The target is elongation factor P from Alphaproteobacteria.

Target sequence: MSTLPIGTYTCELPGDAGGAPGKLVPEYEFRIVNSSSYKAGGIRGSYLFVGDRVTMTGGKHKGLKLHRISSNFLRQVKDDGRDGEMRCVLSAHN

Starting nanobody, numbered sequentially along the chain: QVQLVESGGGLVQAGGSLRLSCAASGFTYEVWRMEWYRQAPGKEREGLAYIYSSGHGTRYADSVKGRFTISRDNAKNTVYLQMNSLKPEDTAVYYCNVQERISEDTFRSYWGQGTQVTVSA

The two are predicted to dock like this:
Amino acid sequence: MSTLPIGTYTCELPGDAGGAPGKLVPEYEFRIVNSSSYKAGGIRGSYLFVGDRVTMTGGKHKGLKLHRISSNFLRQVKDDGRDGEMRCVLSAHN
Amino acid sequence: QVQLVESGGGLVQAGGSLRLSCAASGFTYEVWRMEWYRQAPGKEREGLAYIYSSGHGTRYADSVKGRFTISRDNAKNTVYLQMNSLKPEDTAVYYCNVQERISEDTFRSYWGQGTQVTVSA
């Protein structure tokens, strides 16, 4: 089935109402390098993509869970299973 | 040398449209994110929209959502702001901002000189 698009995903919190765009969360950035691997902080890790759910299974972000909202847009999934405020978006095709 | 050249500003009647352009050149590294801001007399600068080099991840200020559209042409390293249904309240100097990604952790920010948009009643 589909894989996450290859490239860099930039993570953001919502910006303030009536003001600036989103607020970067640079420590969560990652790059999808193929159908099973990502890089973050110079470290290669593994991920699993099943349905609309992504889990980082190794590497810097081991344990991070994301919910694919669209082909280029993911939301962090909190420990209680709900979508959190942080989103990660495909920011570069690299 | 890095240059940002803004164009497309001017005088327009309320309800009209304008398209702003900001052509970016002279970068060594990735032109990662391109942004539009505006500043009206006596007000603080307002961030309006941004777009990543992927063409995705756009966000808009509530004040312009539904009326303004940001886009970019990576072949020309140019960002656009299509402004429709203009109101006198949109009168401001409009600025582009470009984020160059030097490395994984390092960004450089560049500002254009601004272009005046005046919307008459």
């Amino acid at each position: 089935m589909s894989t996450l698009p290859i490239g860099t995903y930039t993570c953001e919190l919502p910006g303030d109402a009536g003001g600036a765009p989103g607020k970067l969360v640079p420590e969560y950035e990652f790059r999808i390098v193929n159908s099973s691997s990502y890089k973050a902080g110079g470290i290669r890790g593994s991920y699993l993509f099943v349905g609309d759910r992504v889990t980082m299974t190794g590497g810097k972000h081991k344990g991070l869970k994301l919910h694919r909202i669209s082909s280029n847009f993911l939301r962090q999934v909190k420990d209680d299973g709900r979508d959190g405020e942080m989103r990660c978006v495909l920011s570069a095709h690299n | 040398q890095v240059q940002l050249v803004e164009s497309g500003g001017g005088l327009v009647q309320a309800g009209g449209s304008l398209r702003l352009s900001c052509a970016a050149s002279g970068f060594t590294y990735e032109v990662w994110r391109m942004e539009w801001y505006r500043q009206a007399p006596g007000k603080e600068r307002e961030g309006l929209a941004y777009i990543y080099s992927s063409g995705h991840g756009t966000r808009y200020a509530d004040s312009v959502k539904g009326r303004f559209t940001i886009s970019r042409d990576n072949a020309k390293n140019t960002v656009y702001l299509q402004m429709n249904s203009l109101k006198p309240e949109d009168t401001a100097v409009y600025y582009c901002n470009v984020q160059e990604r030097i490395s994984e952790d390092t960004f450089r920010s560049y500002w254009g000189q601004g272009t005046q948009v005046t919307v008459s009643a």

Every structure and binding outcome described here is computed rather than measured.

Q: The binder's S54, in CDR2, hydrogen-bonds to the backbone of target L90 and S91 and nestles against the stretch from L90 to H93. What does S54F do to predicted affinity?

A: It reduces it sharply, and the starting design remains the parent, the design on which each step builds. No reliable complex is predicted. A phenyl ring probably cannot fit so close to the target's backbone, and it has no hydroxyl for bonding.

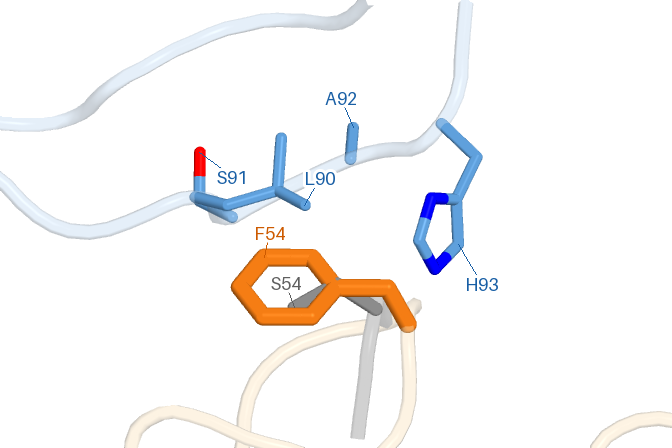
S54F beside target L90 to H93, with the old side chain in gray, the new one in orange and target residues in blue. These views use one predicted model apiece and draw its polar contacts as dashes; a bond that most other predictions lack is treated as absent in the text.

Q: Framework E46 grazes target G18. Y50, in CDR2, lies against target E12 and P21 and hydrogen-bonds to E12 and the G22 backbone. Is the variant with E46L and Y50E predicted to bind worse than the parent?

A: Yes, far worse, and both changes are dropped. The binder finds no dependable placement. Glutamate at position 50 could repel target E12, although this step cannot separate the two changes.

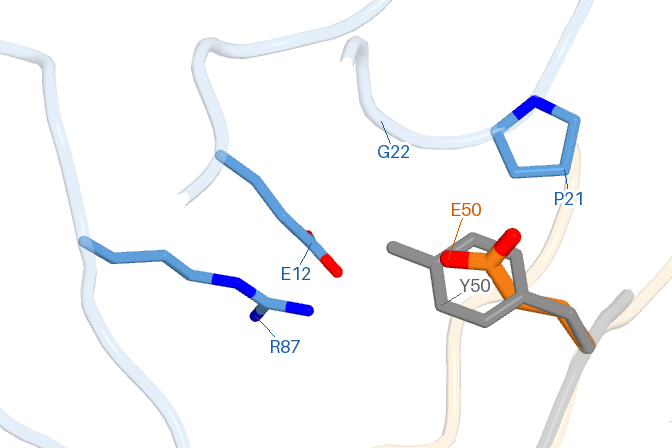
Y50E with target E12, P21, G22 and R87.

Q: Does E46L alone, at the framework position that skims target G18, make this a weaker binder in the prediction?

A: No, predicted binding is essentially unchanged, and the parent stays. L46 only brushes target G18 and G19, so its chemistry seems to matter little. That leaves Y50E as the likely cause of the previous loss.

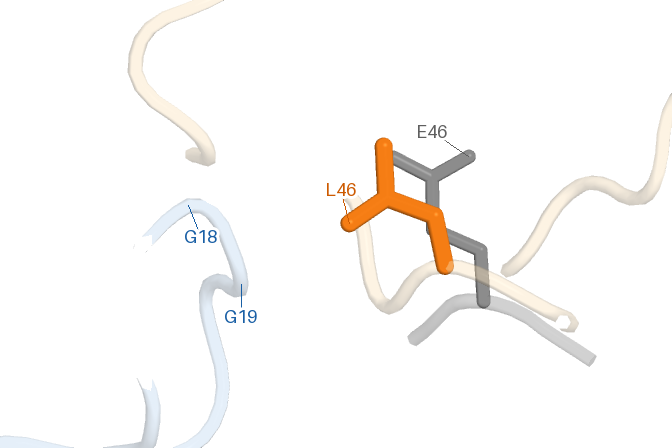
E46L near target G18 and G19.

Q: Binder Y50 covers target E12 and P21 while bonding to E12 and the G22 backbone. With Y50Q, would the modelled complex be more or less stable?

A: More stable, and this becomes the parent. Q50 keeps both hydrogen bonds and the contact with P21, though it no longer packs against E12. The backbone of binder T58 gains a hydrogen bond to target R87, and binder E104 eases away from the like-charged target E29. A slimmer, neutral amide may let CDR2 settle closer without the repulsion expected from glutamate.

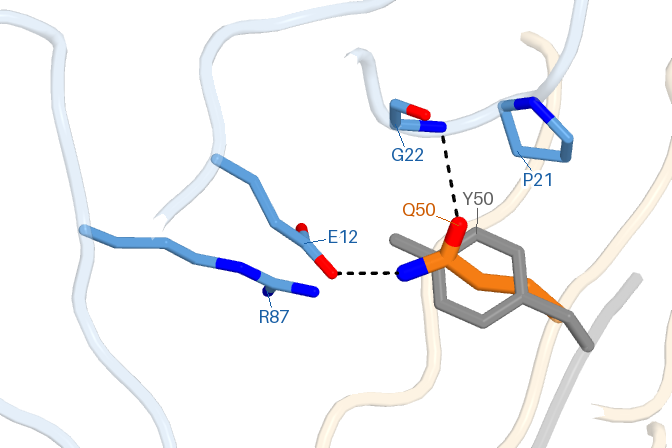
Y50Q with target E12, P21, G22 and R87.

Q: Framework G47 lightly touches target G19 and P21, and E104, in CDR3, has only slight contact with target E29. What do G47A and E104T together do to predicted affinity?

A: They lower it greatly, and neither is kept. No trustworthy complex emerges. Such faint contacts do not explain the loss, and it cannot be assigned to either change.

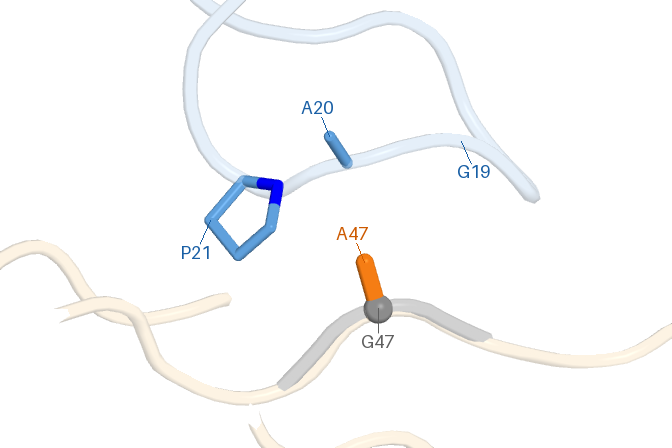
G47A near target G19, A20 and P21.

Q: The parent's Q50 bonds to target E12 and the G22 backbone and rests on P21. Is the Q50A variant expected to be worse at binding?

A: Yes, it is worse, so glutamine stays. A50 still meets P21 but makes neither hydrogen bond. Binder R33 picks up both partners, yet the T58 bond to target R87 and the packing of S54 on target L90 disappear. Smallness alone is apparently not enough here, and the amide's bonds probably help seat the loop.

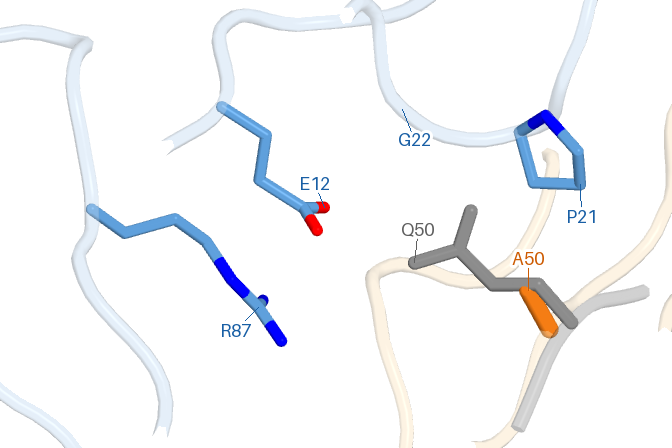
Q50A with target E12, P21, G22 and R87.

Q: R101, in CDR3, forms a salt bridge with target E29. Does R101Y weaken predicted binding?

A: Yes, severely, and the parent is retained. The prediction settles on no convincing arrangement. Tyrosine has no positive charge to offer E29, which suggests that this ion pair anchors CDR3.

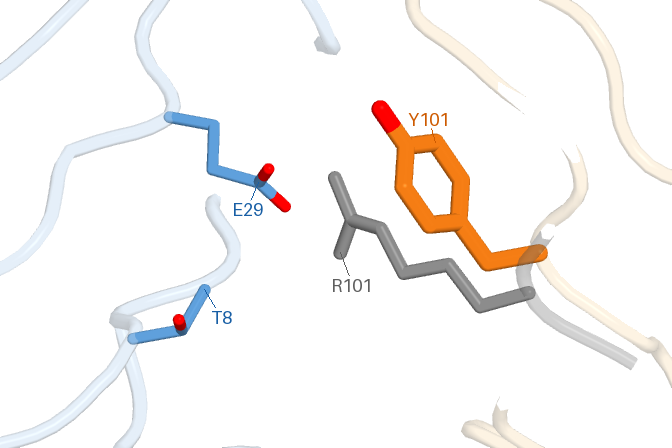
R101Y near target T8 and E29.

Q: Binder S54 bonds to the backbone of target L90 and S91, while R101 pairs with target E29. If S54A and R101Y went in together, would the computed complex be more or less stable?

A: Much less stable, and the pair is discarded. There is no credible docked structure. Alanine lacks the serine hydroxyl, but R101Y has this effect alone, so the step says little about S54A.

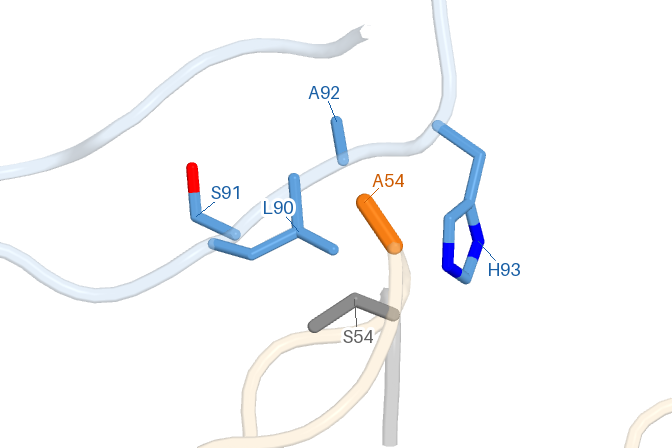
S54A beside target L90 to H93.

Q: Binder S54 fits against target L90 and S91 and bonds to their backbone. What does S54N do to expected affinity?

A: It cuts it steeply, so serine stays. The variant cannot be placed reliably on the target. Asparagine is polar too, but its longer, branched side chain may be too much for this close approach.

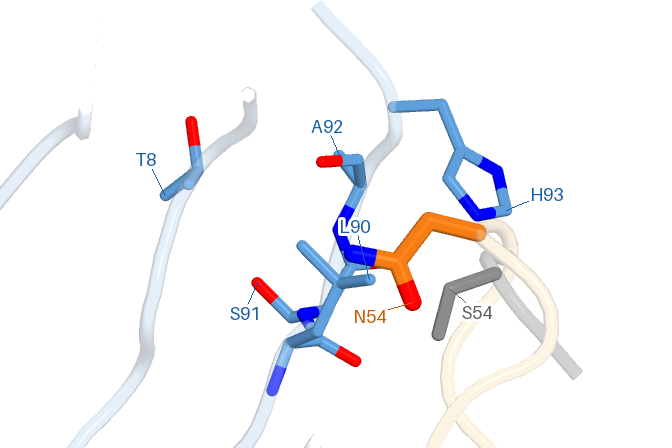
S54N with target T8 and L90 to H93.

Q: Y52, in CDR2, lies across target T10, E12, V89 and S91, and hydrogen-bonds to E12. Is the Y52F variant predicted to be a worse binder than the parent?

A: Yes, far worse, and it is set aside. F52 still meets T10, E12 and S91, but loses V89 and the bond to E12. Binder R33 gains a salt bridge to E12, while T58 lets go of target R87. Since only a hydroxyl is removed, that group probably matters for satisfying the carboxylate and positioning the ring.

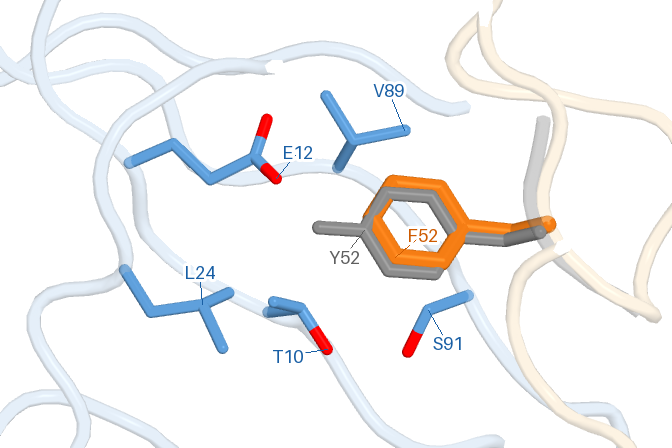
Y52F with target T10, E12, L24, V89 and S91.

Q: Binder Y52 covers the target's strands and bonds to E12, and nearby S54 holds the backbone of target L90 and S91. Do Y52I and S54N together make a weaker binder in the model?

A: Yes, a much weaker one, and the parent stands. No well-defined complex forms. Isoleucine offers neither ring nor hydroxyl, but S54N is already damaging alone, so the cost of Y52I is unknown.

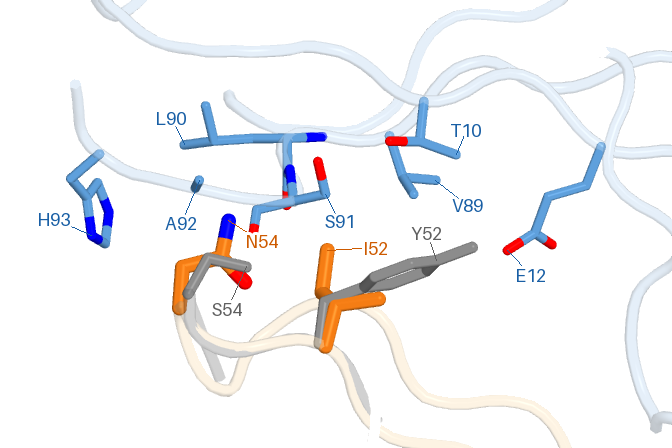
Y52I and S54N with target T10, E12 and V89 to H93.

Q: Neither Q99 nor F107, both in CDR3, makes a lasting contact with the target. With Q99R and F107W, would the predicted complex be more or less stable?

A: More stable, and both changes enter the parent. W107 reaches target L24, while R99 still has no steady partner on the target. Binder R33 gains a salt bridge to target E12 and a bond to the G22 backbone, and binder E35 packs against target P21. The larger indole may cover the greasy leucine, and R99 may act through loop shape or overall charge, but their contributions cannot be separated.

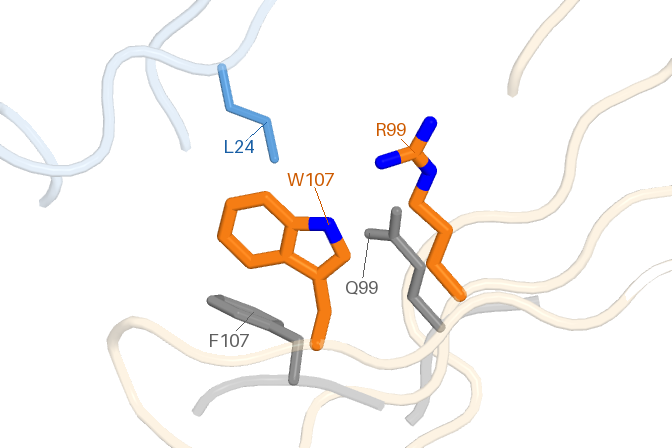
F107W and Q99R, shown with target L24.

Q: In this parent, binder Y52 still spans target T10, E12, V89 and S91 and bonds to E12. What does Y52R do to predicted affinity?

A: It reduces it heavily, and tyrosine stays. The model yields no reliable binding position. Arginine could in principle pair with E12, but binder R33 and R59 already do, and a flexible, charged chain is probably a poor substitute for a flat ring.

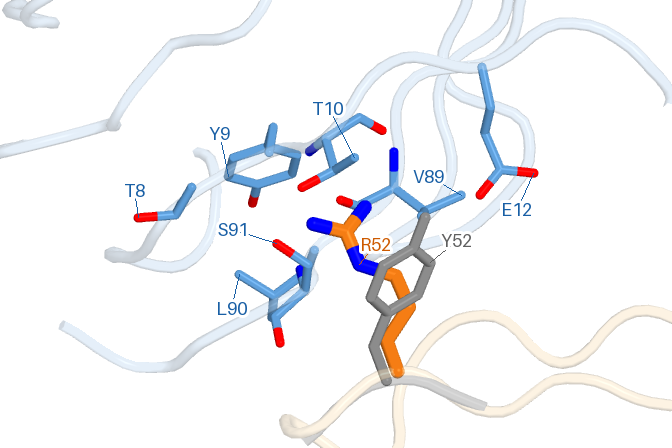
Y52R with target T8, T10, E12, V89 and S91.

Q: Binder S54 now touches target L90, S91 and H93, with its backbone bonds intact. In this background, is the S54N variant computed to bind worse than the parent?

A: Yes, far worse, so it is not adopted. N54 bonds to the L90 backbone and packs on S91 and A92, but the backbone pairing with S91 is gone. Binder G57 and T58 release target R87, and R59 leaves target G22. The extra bulk seems to shift CDR2, disturbing contacts further along the loop.

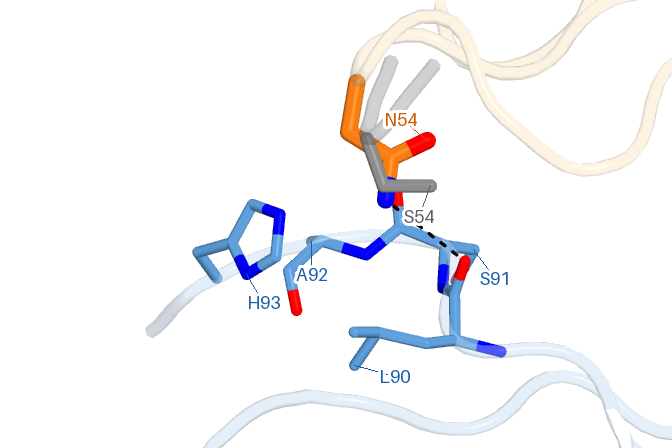
S54N beside target L90 to H93.

Q: Does S54D, replacing the same serine that bonds to the backbone of target L90 and S91, weaken predicted binding?

A: Yes, greatly, and the parent is unchanged. The binder docks differently, with D54 against target F73 and R75 and forming salt bridges to R75 and R87. A carboxylate cannot donate a hydrogen bond to a backbone carbonyl, which may disfavor the original position. The new ion pairs belong to a much poorer predicted complex.

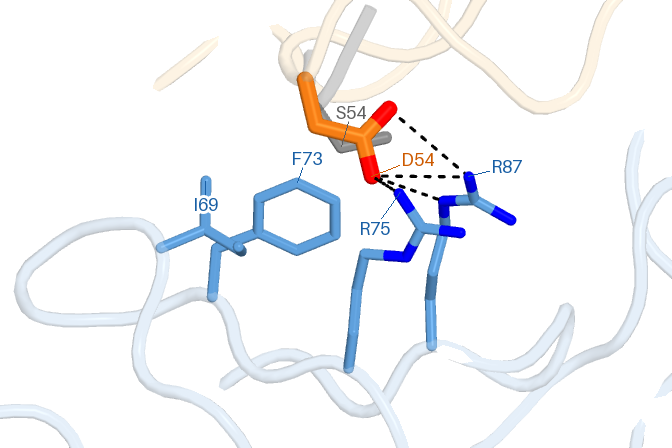
S54D with target I69, F73, R75 and R87.

Q: V31, in CDR1, has no persistent contact with the target. If V31H went into the binder, would the modelled complex be more or less stable?

A: More stable, and this is the new parent. H31 packs against target T8, S91 and A92 and hydrogen-bonds to T10 and S91. Binder W32 gives up target T10 and L24, while W107 gains T10 and R33 gains L24. Binder E104 also moves near the like-charged target E29. Histidine probably suits this hydroxyl-rich patch because it has both the reach and the bonding groups that valine lacks.

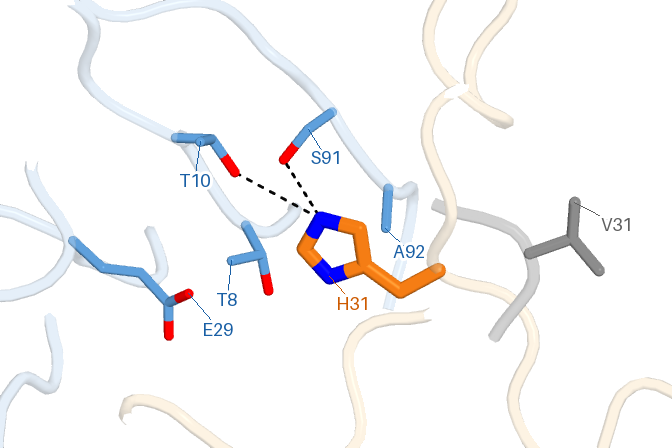
V31H with target T8, T10, E29, S91 and A92.

Q: Binder Y52 now rests on target T10, V89 and S91 and keeps its bond to E12. What does Y52N do to expected affinity?

A: It lowers it drastically, and the change is dropped. No dependable complex is found. Asparagine can form hydrogen bonds but is likely too short to cover the strands and reach E12. Together with Y52F, this suggests that ring and hydroxyl are both needed.

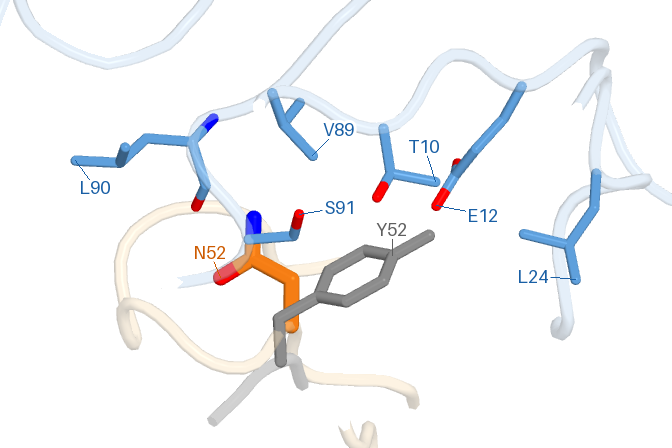
Y52N with target T10, E12, L24 and V89 to S91.

Q: Binder R101 retains its salt bridge to target E29. Is the R101G variant predicted to be worse at binding than the parent?

A: Yes, far worse, so arginine stays. The binder has no convincing placement. Glycine may loosen CDR3, but bulky tyrosine also does badly here, so the lost positive charge is the simplest shared explanation.

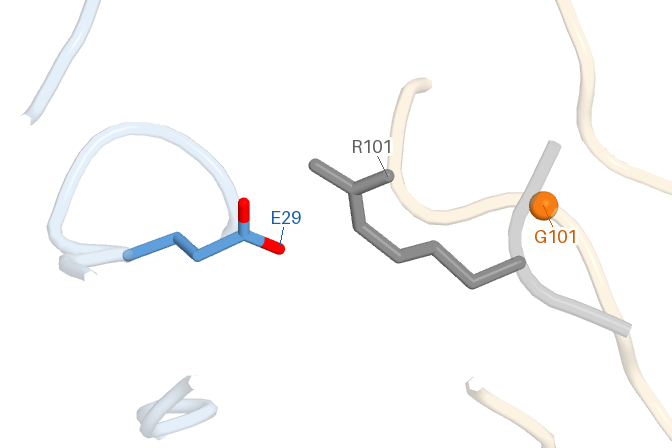
R101G near target E29.

The best design overall carries V31H, Y50Q, Q99R and F107W. It is predicted to bind far better than the starting nanobody, and its interface is modelled with confidence.

Final sequence: QVQLVESGGGLVQAGGSLRLSCAASGFTYEHWRMEWYRQAPGKEREGLAQIYSSGHGTRYADSVKGRFTISRDNAKNTVYLQMNSLKPEDTAVYYCNVRERISEDTWRSYWGQGTQVTVSA

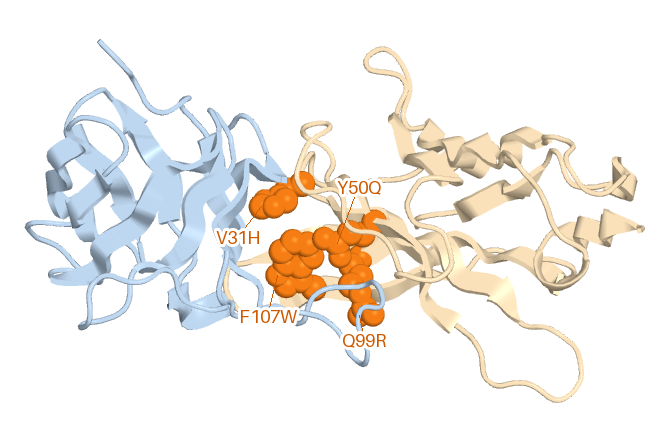
The final complex, with the target in pale blue, the binder in pale orange and the side chains that differ from the start as orange spheres.

The predictions favor a binder that fits CDR2 closely to the target's strands and surrounds target E12 with hydrogen-bond donors and positive charges. Binder position 54 does best with serine against the backbone of target L90 and S91. Position 52 calls for tyrosine, with its ring on the strands and its hydroxyl on E12, and position 50 for a neutral amide that reaches both E12 and the G22 backbone. Binder R33 and R59 add salt bridges to E12, while H56 holds target N72 and L90 and the backbone of G57 and T58 holds target R87, though these residues are never varied.

Beyond that core, the predictions favor arginine at binder position 101 to pair with target E29, and a polar ring at 31 for target T8, T10 and S91. Tryptophan at 107 covers target T10 and L24, but its benefit is seen only together with R99. Position 46 tolerates leucine. The changes to avoid are a larger or acidic side chain at 54, loss of the ring or hydroxyl at 52, alanine or probably an acid at 50, loss of the charge at 101, and the combination of G47A with E104T.